# Mutational analysis of a minibinder against a PadR regulator

The target was the transcription regulator PadR N-terminal domain-containing protein from Bacillota.

Target sequence: MTDKDTPLTEAVYYILLALRKPNHGYGIIQEVERLTGGRVMLGAGTLYGAIQTLEKKMWIEIYSVDTASRKKKEYVITDRGRAAFEAERARLKELLRNAELMEELE

Starting binder sequence: SKEEIRQRKLKKFFYEQKKEDVEPMIKELKSKIGKVTKEEVEEYEDFMNFYAGFLDAIIKNTKDEDVRKQAKELKKEMEDLVKEMKEEVKNQ

In silico complex, binder last:
Amino acid sequence: MTDKDTPLTEAVYYILLALRKPNHGYGIIQEVERLTGGRVMLGAGTLYGAIQTLEKKMWIEIYSVDTASRKKKEYVITDRGRAAFEAERARLKELLRNAELMEELE
Amino acid sequence: SKEEIRQRKLKKFFYEQKKEDVEPMIKELKSKIGKVTKEEVEEYEDFMNFYAGFLDAIIKNTKDEDVRKQAKELKKEMEDLVKEMKEEVKNQ
């Protein structure tokens, strides 16, 4: 585990979650909005930058490209990306658990 | 109604993306005409194709004809600029 990979930003966390199945740019924004009940509405430019970064880290990869149009790429999370996501999930669980334990002692 | 709320959100999303992303991108594309590299053009085309998916979704789903017209015009403007850049670097 690399210390530089945690904590994840909220945007990265939800993008990785949305890419557990292959998805394209607009679909990712819709899925994140759905998952968060409308609270997180990613901008297209923000998403594009995040995708470039995640691809460079090999946390996501191109799943398909429409060769007829060359316009629509789908991405999917890799095993490396899943490991980063699960490390952050574990960190968040620890934070929540410790807060709950403190309330129980009070 | 649910449909009115959905259309209001879509219209808001379009104008936010136009202001935050599309207009700045078009301005950058215009400023680079005559001085782009092949690598830069490939990056601009990749971004343009990525963003065209959003504009296409807006065009398909909006009931606001002004929004639809503007989305189509912005998409075409970006496509035309990238096409011009591709021609520019063709001999590099």
């Amino acid at each position: 585990m690399t210390d530089k990979d945690t904590p994840l930003t909220e945007a990265v966390y939800y993008i990785l979650l949305a890419l557990r199945k292959p998805n394209h740019g607009y679909g990712i924004i819709q899925e994140v909005e759905r998952l968060t009940g409308g609270r997180v509405m990613l901008g297209a430019g923000t998403l594009y930058g995040a995708i470039q970064t995640l691809e460079k880290k090999m946390w996501i990869e191109i799943y398909s490209v429409d060769t007829a149009s060359r316009k629509k790429k789908e991405y999917v999370i890799t095993d490396r990306g899943r490991a980063a996501f699960e490390a952050e999930r574990a960190r968040l669980k620890e934070l929540l658990r410790n807060a709950e334990l403190m309330e129980e002692l009070e | 109604s649910k449909e009115e709320i959905r259309q209001r959100k879509l219209k808001k999303f379009f104008y936010e993306q136009k202001k935050e992303d599309v207009e700045p991108m078009i301005k950058e594309l215009k400023s680079k005409i005559g001085k782009v590299t092949k690598e830069e053009v490939e990056e601009y085309e990749d971004f343009m194709n990525f963003y065209a998916g959003f504009l296409d979704a807006i065009i398909k789903n909006t009931k606001d004809e002004d929004v639809r017209k503007q989305a189509k015009e912005l998409k075409k403007e970006m496509e035309d600029l990238v096409k011009e850049m591709k021609e520019e670097v063709k001999n590099q």

All structures were modelled, and the effects on binding were estimated from them without experimental testing.

## Round 1: G to A at position 53

The alanine variant was annotated as preserving predicted affinity and was not retained. Neither residue, in binder helix 2, made steady contact with the target.

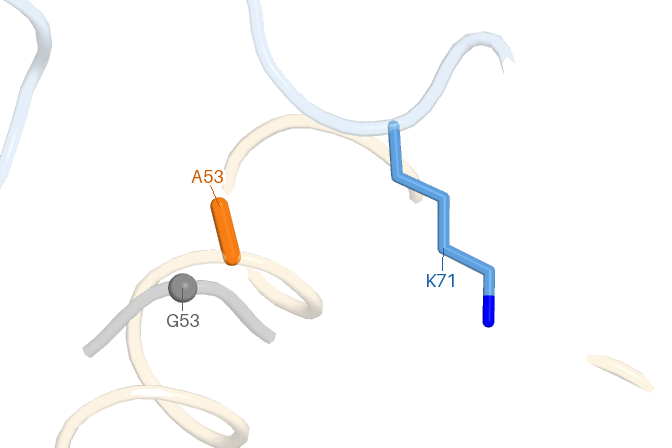
G to A at position 53 with target K71, showing the old residue in gray, the new in orange and the target in blue. These views use one predicted model apiece and draw its polar contacts as dashes; the discussion ignores those that don't recur across predictions.

## Round 2: F to H at position 54

Histidine was predicted to impair binding and was rejected. In helix 2, binder F54 lay against target G25, Y26, I29 and A44, whereas histidine reached only Y26 and A44. A smaller, more polar ring probably suited this largely nonpolar patch less well.

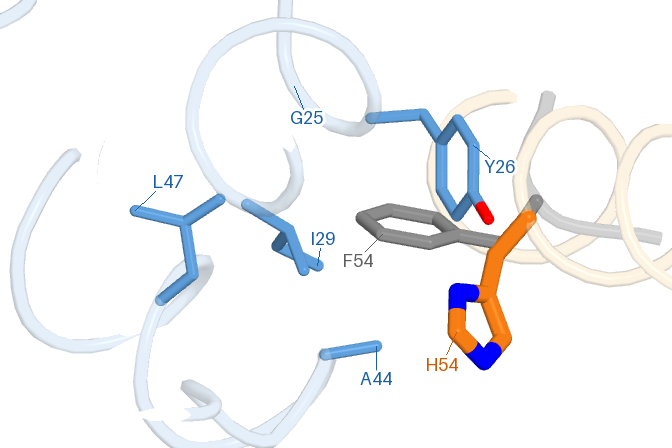
F to H at position 54, with target G25, Y26, I29 and A44.

## Round 3: F to Q at position 13

The glutamine variant's computed affinity came out even with the baseline, which stood. Binder F13, in helix 1, rested on target Y26 and I29, while glutamine only grazed I29, M41 and L42. The ring apparently contributed little in this pose.

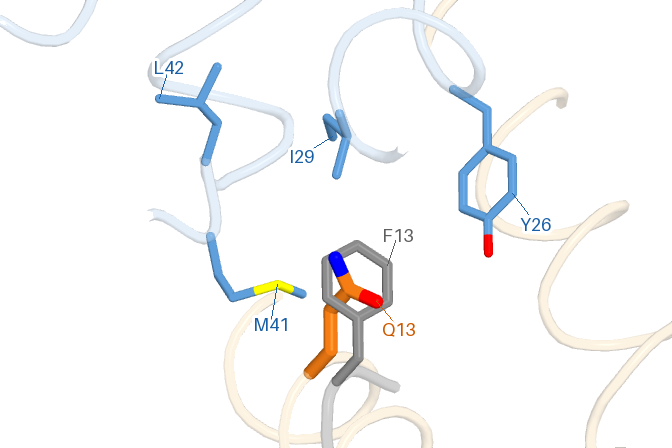
F to Q at position 13, with target Y26, I29, M41 and L42.

## Round 4: F to W at position 47 and K to D at position 83

The double variant was annotated as enhancing predicted affinity and became the baseline. Binder W47, in helix 2, kept the contact with target Y48. In helix 3, position 83 made no steady contact before or after, but binder E79 gained a salt bridge to target R70. Either the broader ring or the added negative charge may have helped.

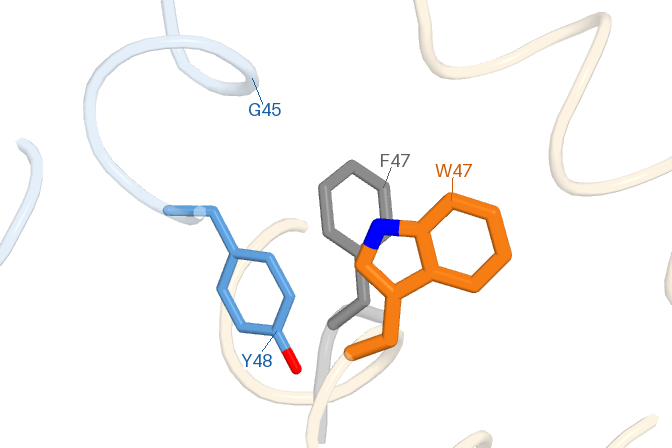
F to W at position 47, with target G45 and Y48.

## Round 5: F to M at position 50 and F to K at position 54

Together, these mutations were expected to impair binding severely and were discarded. The binder's phenylalanines had covered target G25, Y26, I29, A44, L47, Y48 and I51, and the variant could not be placed reliably. Removing both rings and adding a charge probably disrupted the hydrophobic center of the interface.

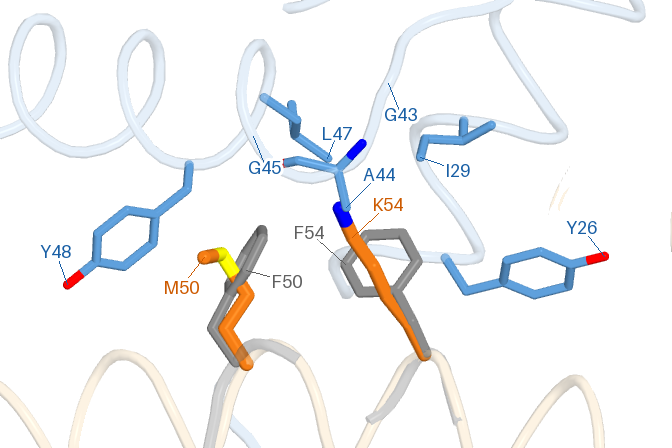
F to M at position 50 and F to K at position 54, overlaid on the earlier pose, with target Y26, I29, A44, L47 and Y48.

## Round 6: L to I at position 10

The isoleucine variant's modelled affinity came out behind the baseline, so leucine stayed. Both residues, in helix 1, only brushed target Y26, leaving the loss unexplained.

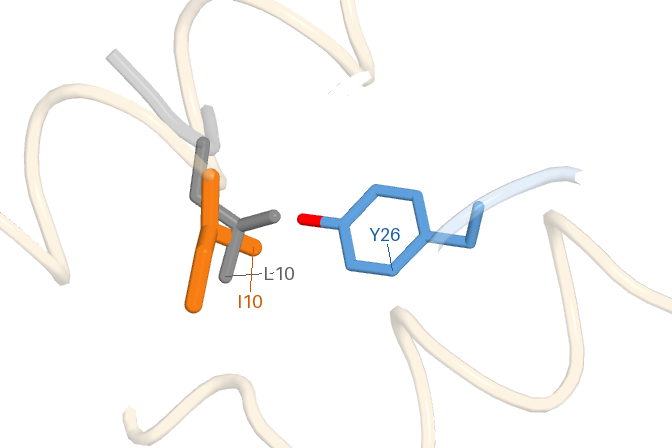
L to I at position 10, with target Y26.

## Round 7: D to R at position 21 and A to V at position 57

This variant was classed as sharply lowering predicted affinity and was dropped. Binder D21 had hydrogen-bonded to the backbone of target G45, and binder A57 had touched target Y26. The variant yielded no dependable pose. Arginine cannot replace aspartate as a hydrogen-bond acceptor, a plausible cause, although valine may have contributed.

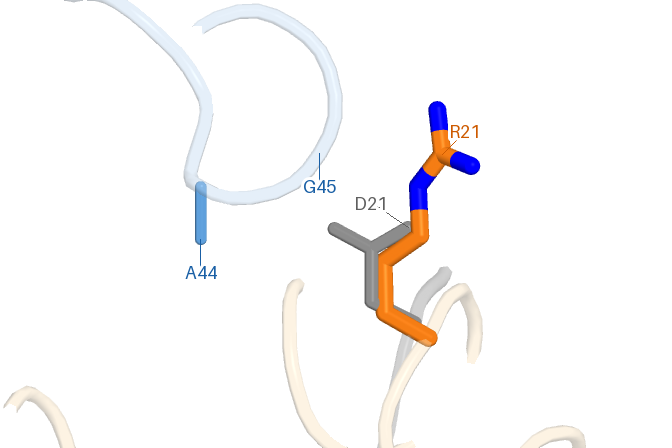
D to R at position 21, with target A44 and G45.

## Round 8: Q to K at position 17

Lysine was predicted to weaken binding greatly and was rejected. Binder Q17, in helix 1, had fitted against target G43 and A44, hydrogen-bonding to the latter's backbone. With lysine the binder's placement became uncertain, perhaps because a charge was poorly tolerated so close to the target's main chain.

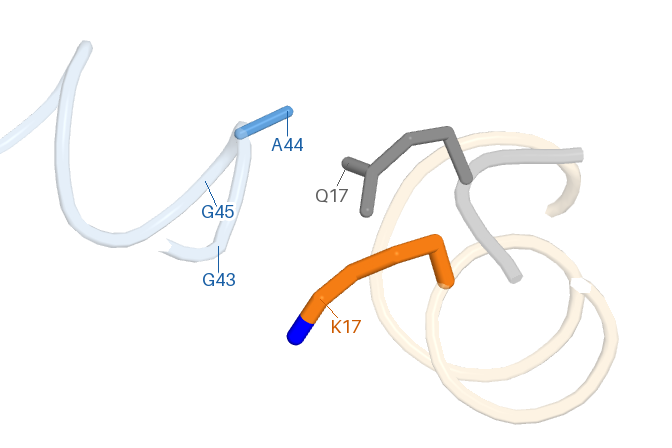
Q to K at position 17, with target G43, A44 and G45.

## Round 9: D to W at position 46

The tryptophan variant's computed affinity fell far behind the baseline, which was kept. Binder D46, in helix 2, had formed a hydrogen bond with target Y48 and a salt bridge with target K73. No trustworthy complex emerged with tryptophan, suggesting that its bulk did not fit.

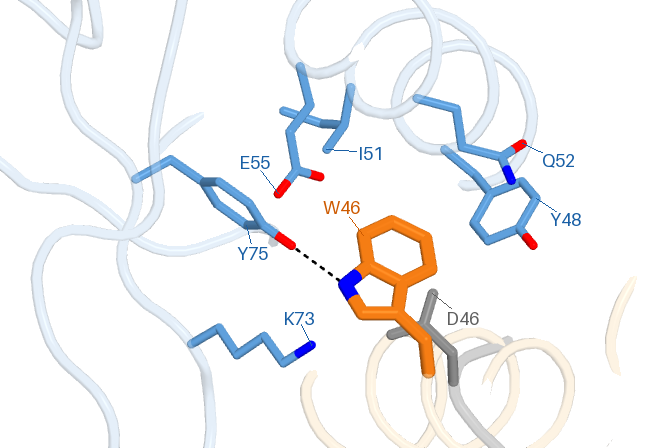
D to W at position 46, with target Y48, Q52, K73 and Y75.

## Round 10: L to V at position 10 and E to R at position 43

The pair was annotated as preserving predicted affinity and was not adopted. Before and after, binder position 10 only skimmed target Y26, as position 43 in helix 2 did target Y48. Such marginal contacts did not explain why valine was tolerated here when isoleucine alone was not.

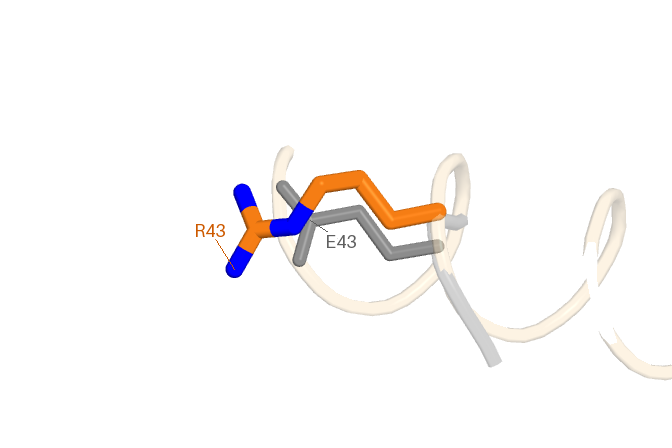
E to R at position 43, with no target residue near enough to draw.

## Round 11: A to Y at position 57

Tyrosine was predicted to improve binding greatly and entered the baseline. From helix 2, alanine had reached only target Y26, whereas tyrosine spanned Y26, I29, Q30 and E33. This wider coverage of the target helix probably drove the gain.

The pose also shifted. Binder F13 moved from target Y26 and I29 to the loop residues M41 and L42, and binder R6 replaced K9 in a salt bridge with target E33.

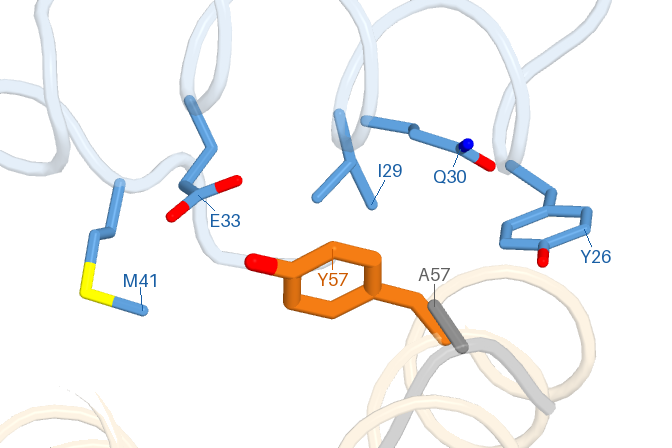
A to Y at position 57, with the old binder overlaid on the new pose, beside target Y26, I29, Q30 and E33.

## Round 12: D to N at position 46

The asparagine variant's modelled affinity came out level with the baseline, and aspartate stayed. Asparagine still touched target K73 without the salt bridge, while binder E43 gained a hydrogen bond to target Y48. Size appeared to matter more than charge here.

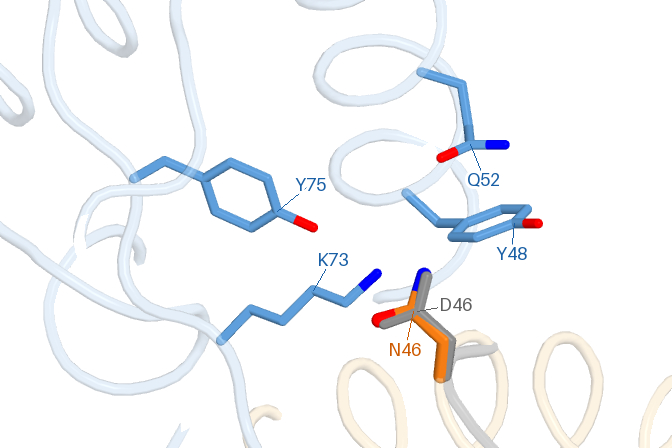
D to N at position 46, with target Y48, Q52, K73 and Y75.

## Round 13: F to K at position 13

The lysine variant was classed as lowering predicted affinity and was set aside. Binder F13 had covered target M41, L42 and G43, but lysine met only M41. New hydrogen bonds, from lysine to that residue's backbone and from binder Q17 to the backbone of target A44, apparently did not repay the lost packing.

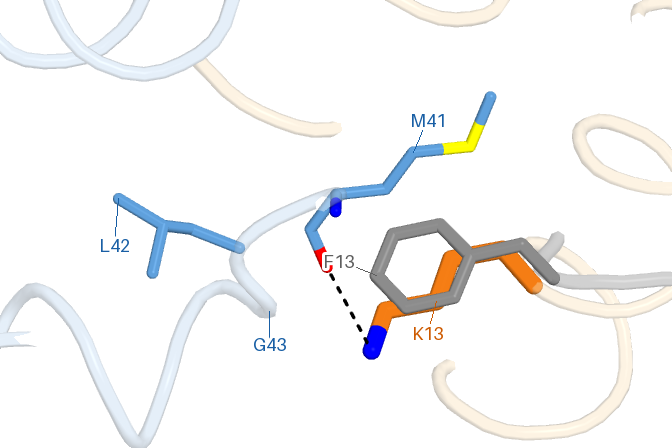
F to K at position 13, with target M41, L42 and G43.

## Round 14: G to A at position 53

Alanine was expected to improve binding and was carried forward. Glycine had only grazed target Y26, whereas alanine sat against G25 and Y26. Binder D56 also gained contact with target Y26, while binder D46 and F54 lost packing against target K73 and I29, respectively. The same mutation had been neutral in round 1, so the shifted pose had probably brought the target within a methyl group's reach.

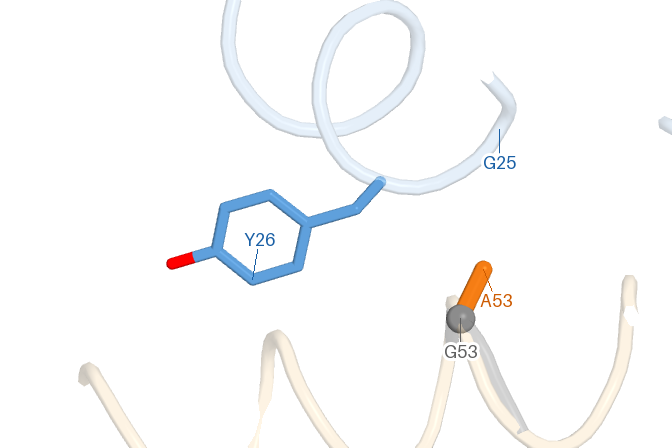
G to A at position 53, with target G25 and Y26.

## Round 15: Y to R at position 51

The arginine variant's computed affinity trailed the baseline, and tyrosine remained. Both residues, in helix 2, contacted target A44. Binder W47 gained a hydrogen bond to target Y48, but binder D21 lost its bond to the backbone of target G45, which may have cost more.

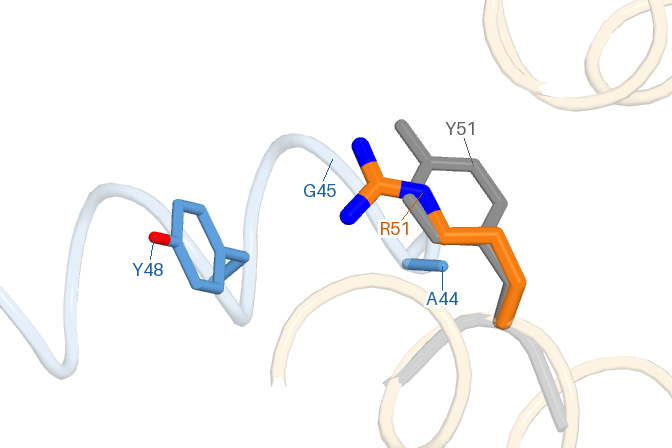
Y to R at position 51, with target A44, G45 and Y48.

## Round 16: F to L at position 13 and D to Y at position 46

This variant was annotated as greatly lowering predicted affinity and was discarded. Leucine kept contact with target M41 but not L42 or G43. Tyrosine exchanged the salt bridge to target K73 for glancing contacts around it. The result echoed tryptophan at position 46, although the two mutations' effects could not be separated.

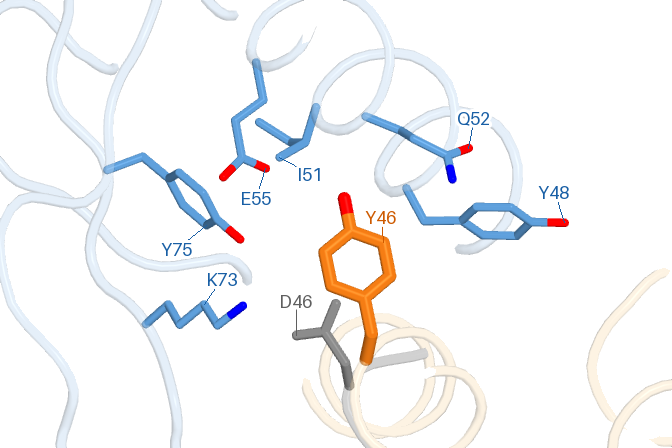
D to Y at position 46, with target Y48, I51, Q52, E55, K73 and Y75.

## Round 17: L to Y at position 10

Tyrosine was predicted to make little difference to binding and was not kept. Leucine had only brushed target M41, while tyrosine lay against M41 and hydrogen-bonded to target E33. Binder R6 lost its salt bridge to that glutamate, possibly cancelling the gain.

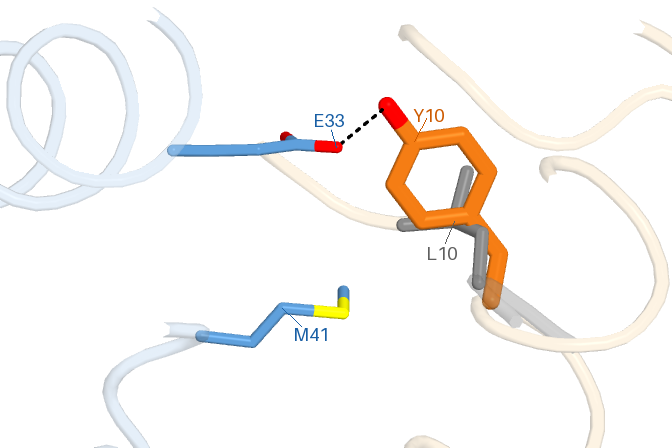
L to Y at position 10, with target E33 and M41.

## Round 18: Q to L at position 17

The leucine variant's modelled affinity came out far behind the baseline, so glutamine stayed. Glutamine had rested on target G43, whereas leucine scarcely reached A44. The pose shifted, returning binder F13 to target Y26 and I29, and binder K9 to target E33. Taken with round 8, this suggested that the site preferred a neutral, polar side chain.

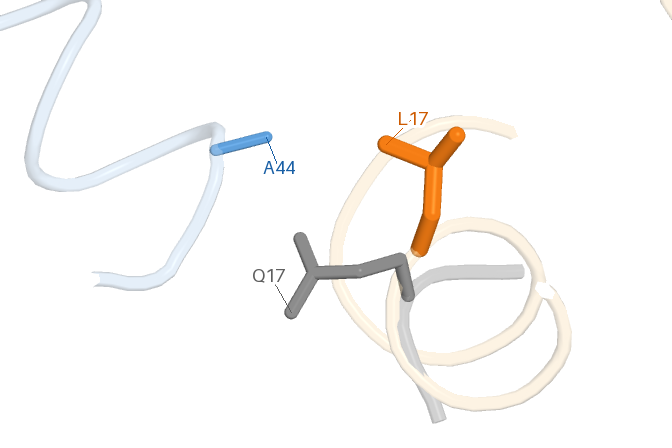
Q to L at position 17, with the old binder overlaid on the new pose, beside target A44.

## The final design

The best design came from round 14 and was predicted to bind far better than the start, with a confidently modelled interface. It carried F to W at position 47, G to A at position 53, A to Y at position 57 and K to D at position 83.

Final sequence: SKEEIRQRKLKKFFYEQKKEDVEPMIKELKSKIGKVTKEEVEEYEDWMNFYAAFLDYIIKNTKDEDVRKQAKELKKEMEDLVDEMKEEVKNQ

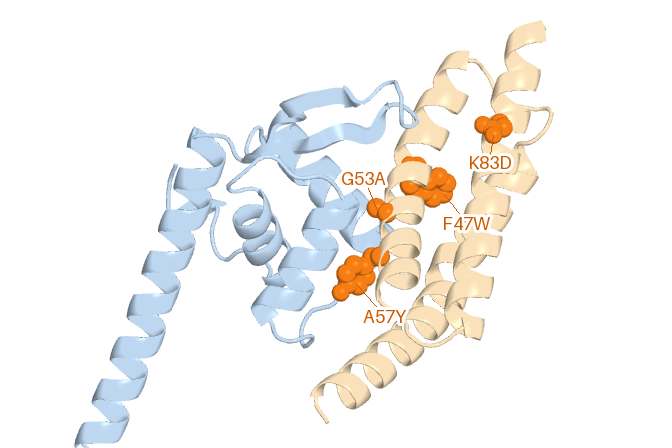
The final complex, with the target pale blue, the binder pale orange and the mutated side chains as orange spheres.

## What the predictions favored

The predictions favored an aromatic face on binder helix 2. Y57 lay along the target helix from Y26 to E33, hydrogen-bonding to E33, and a small alanine at binder position 53 helped once that tyrosine was present. Binder F50 covered target L47, Y48, I51 and Y75, while binder Y51 and F54 met target A44. Binder W47, against target Y48, and D83, finally salt-bridged to target R70, were supported only as a pair.

Around this face, the preferred binder residues were a hydrophobic F13 against the target loop from M41 to G43, a neutral, polar Q17 beside target G43, a hydrogen-bonding D21 at target G45, and a compact D or N at position 46 near target K73.

The models disfavored bulk at binder position 46, lysine or leucine at 17, histidine at 54, arginine at 51, lysine at 13 and, for unclear reasons, isoleucine at 10. Every variant that placed a positive charge at position 13, 17, 21, 51 or 54 lost predicted affinity, although at 21 and 54 a second mutation accompanied it.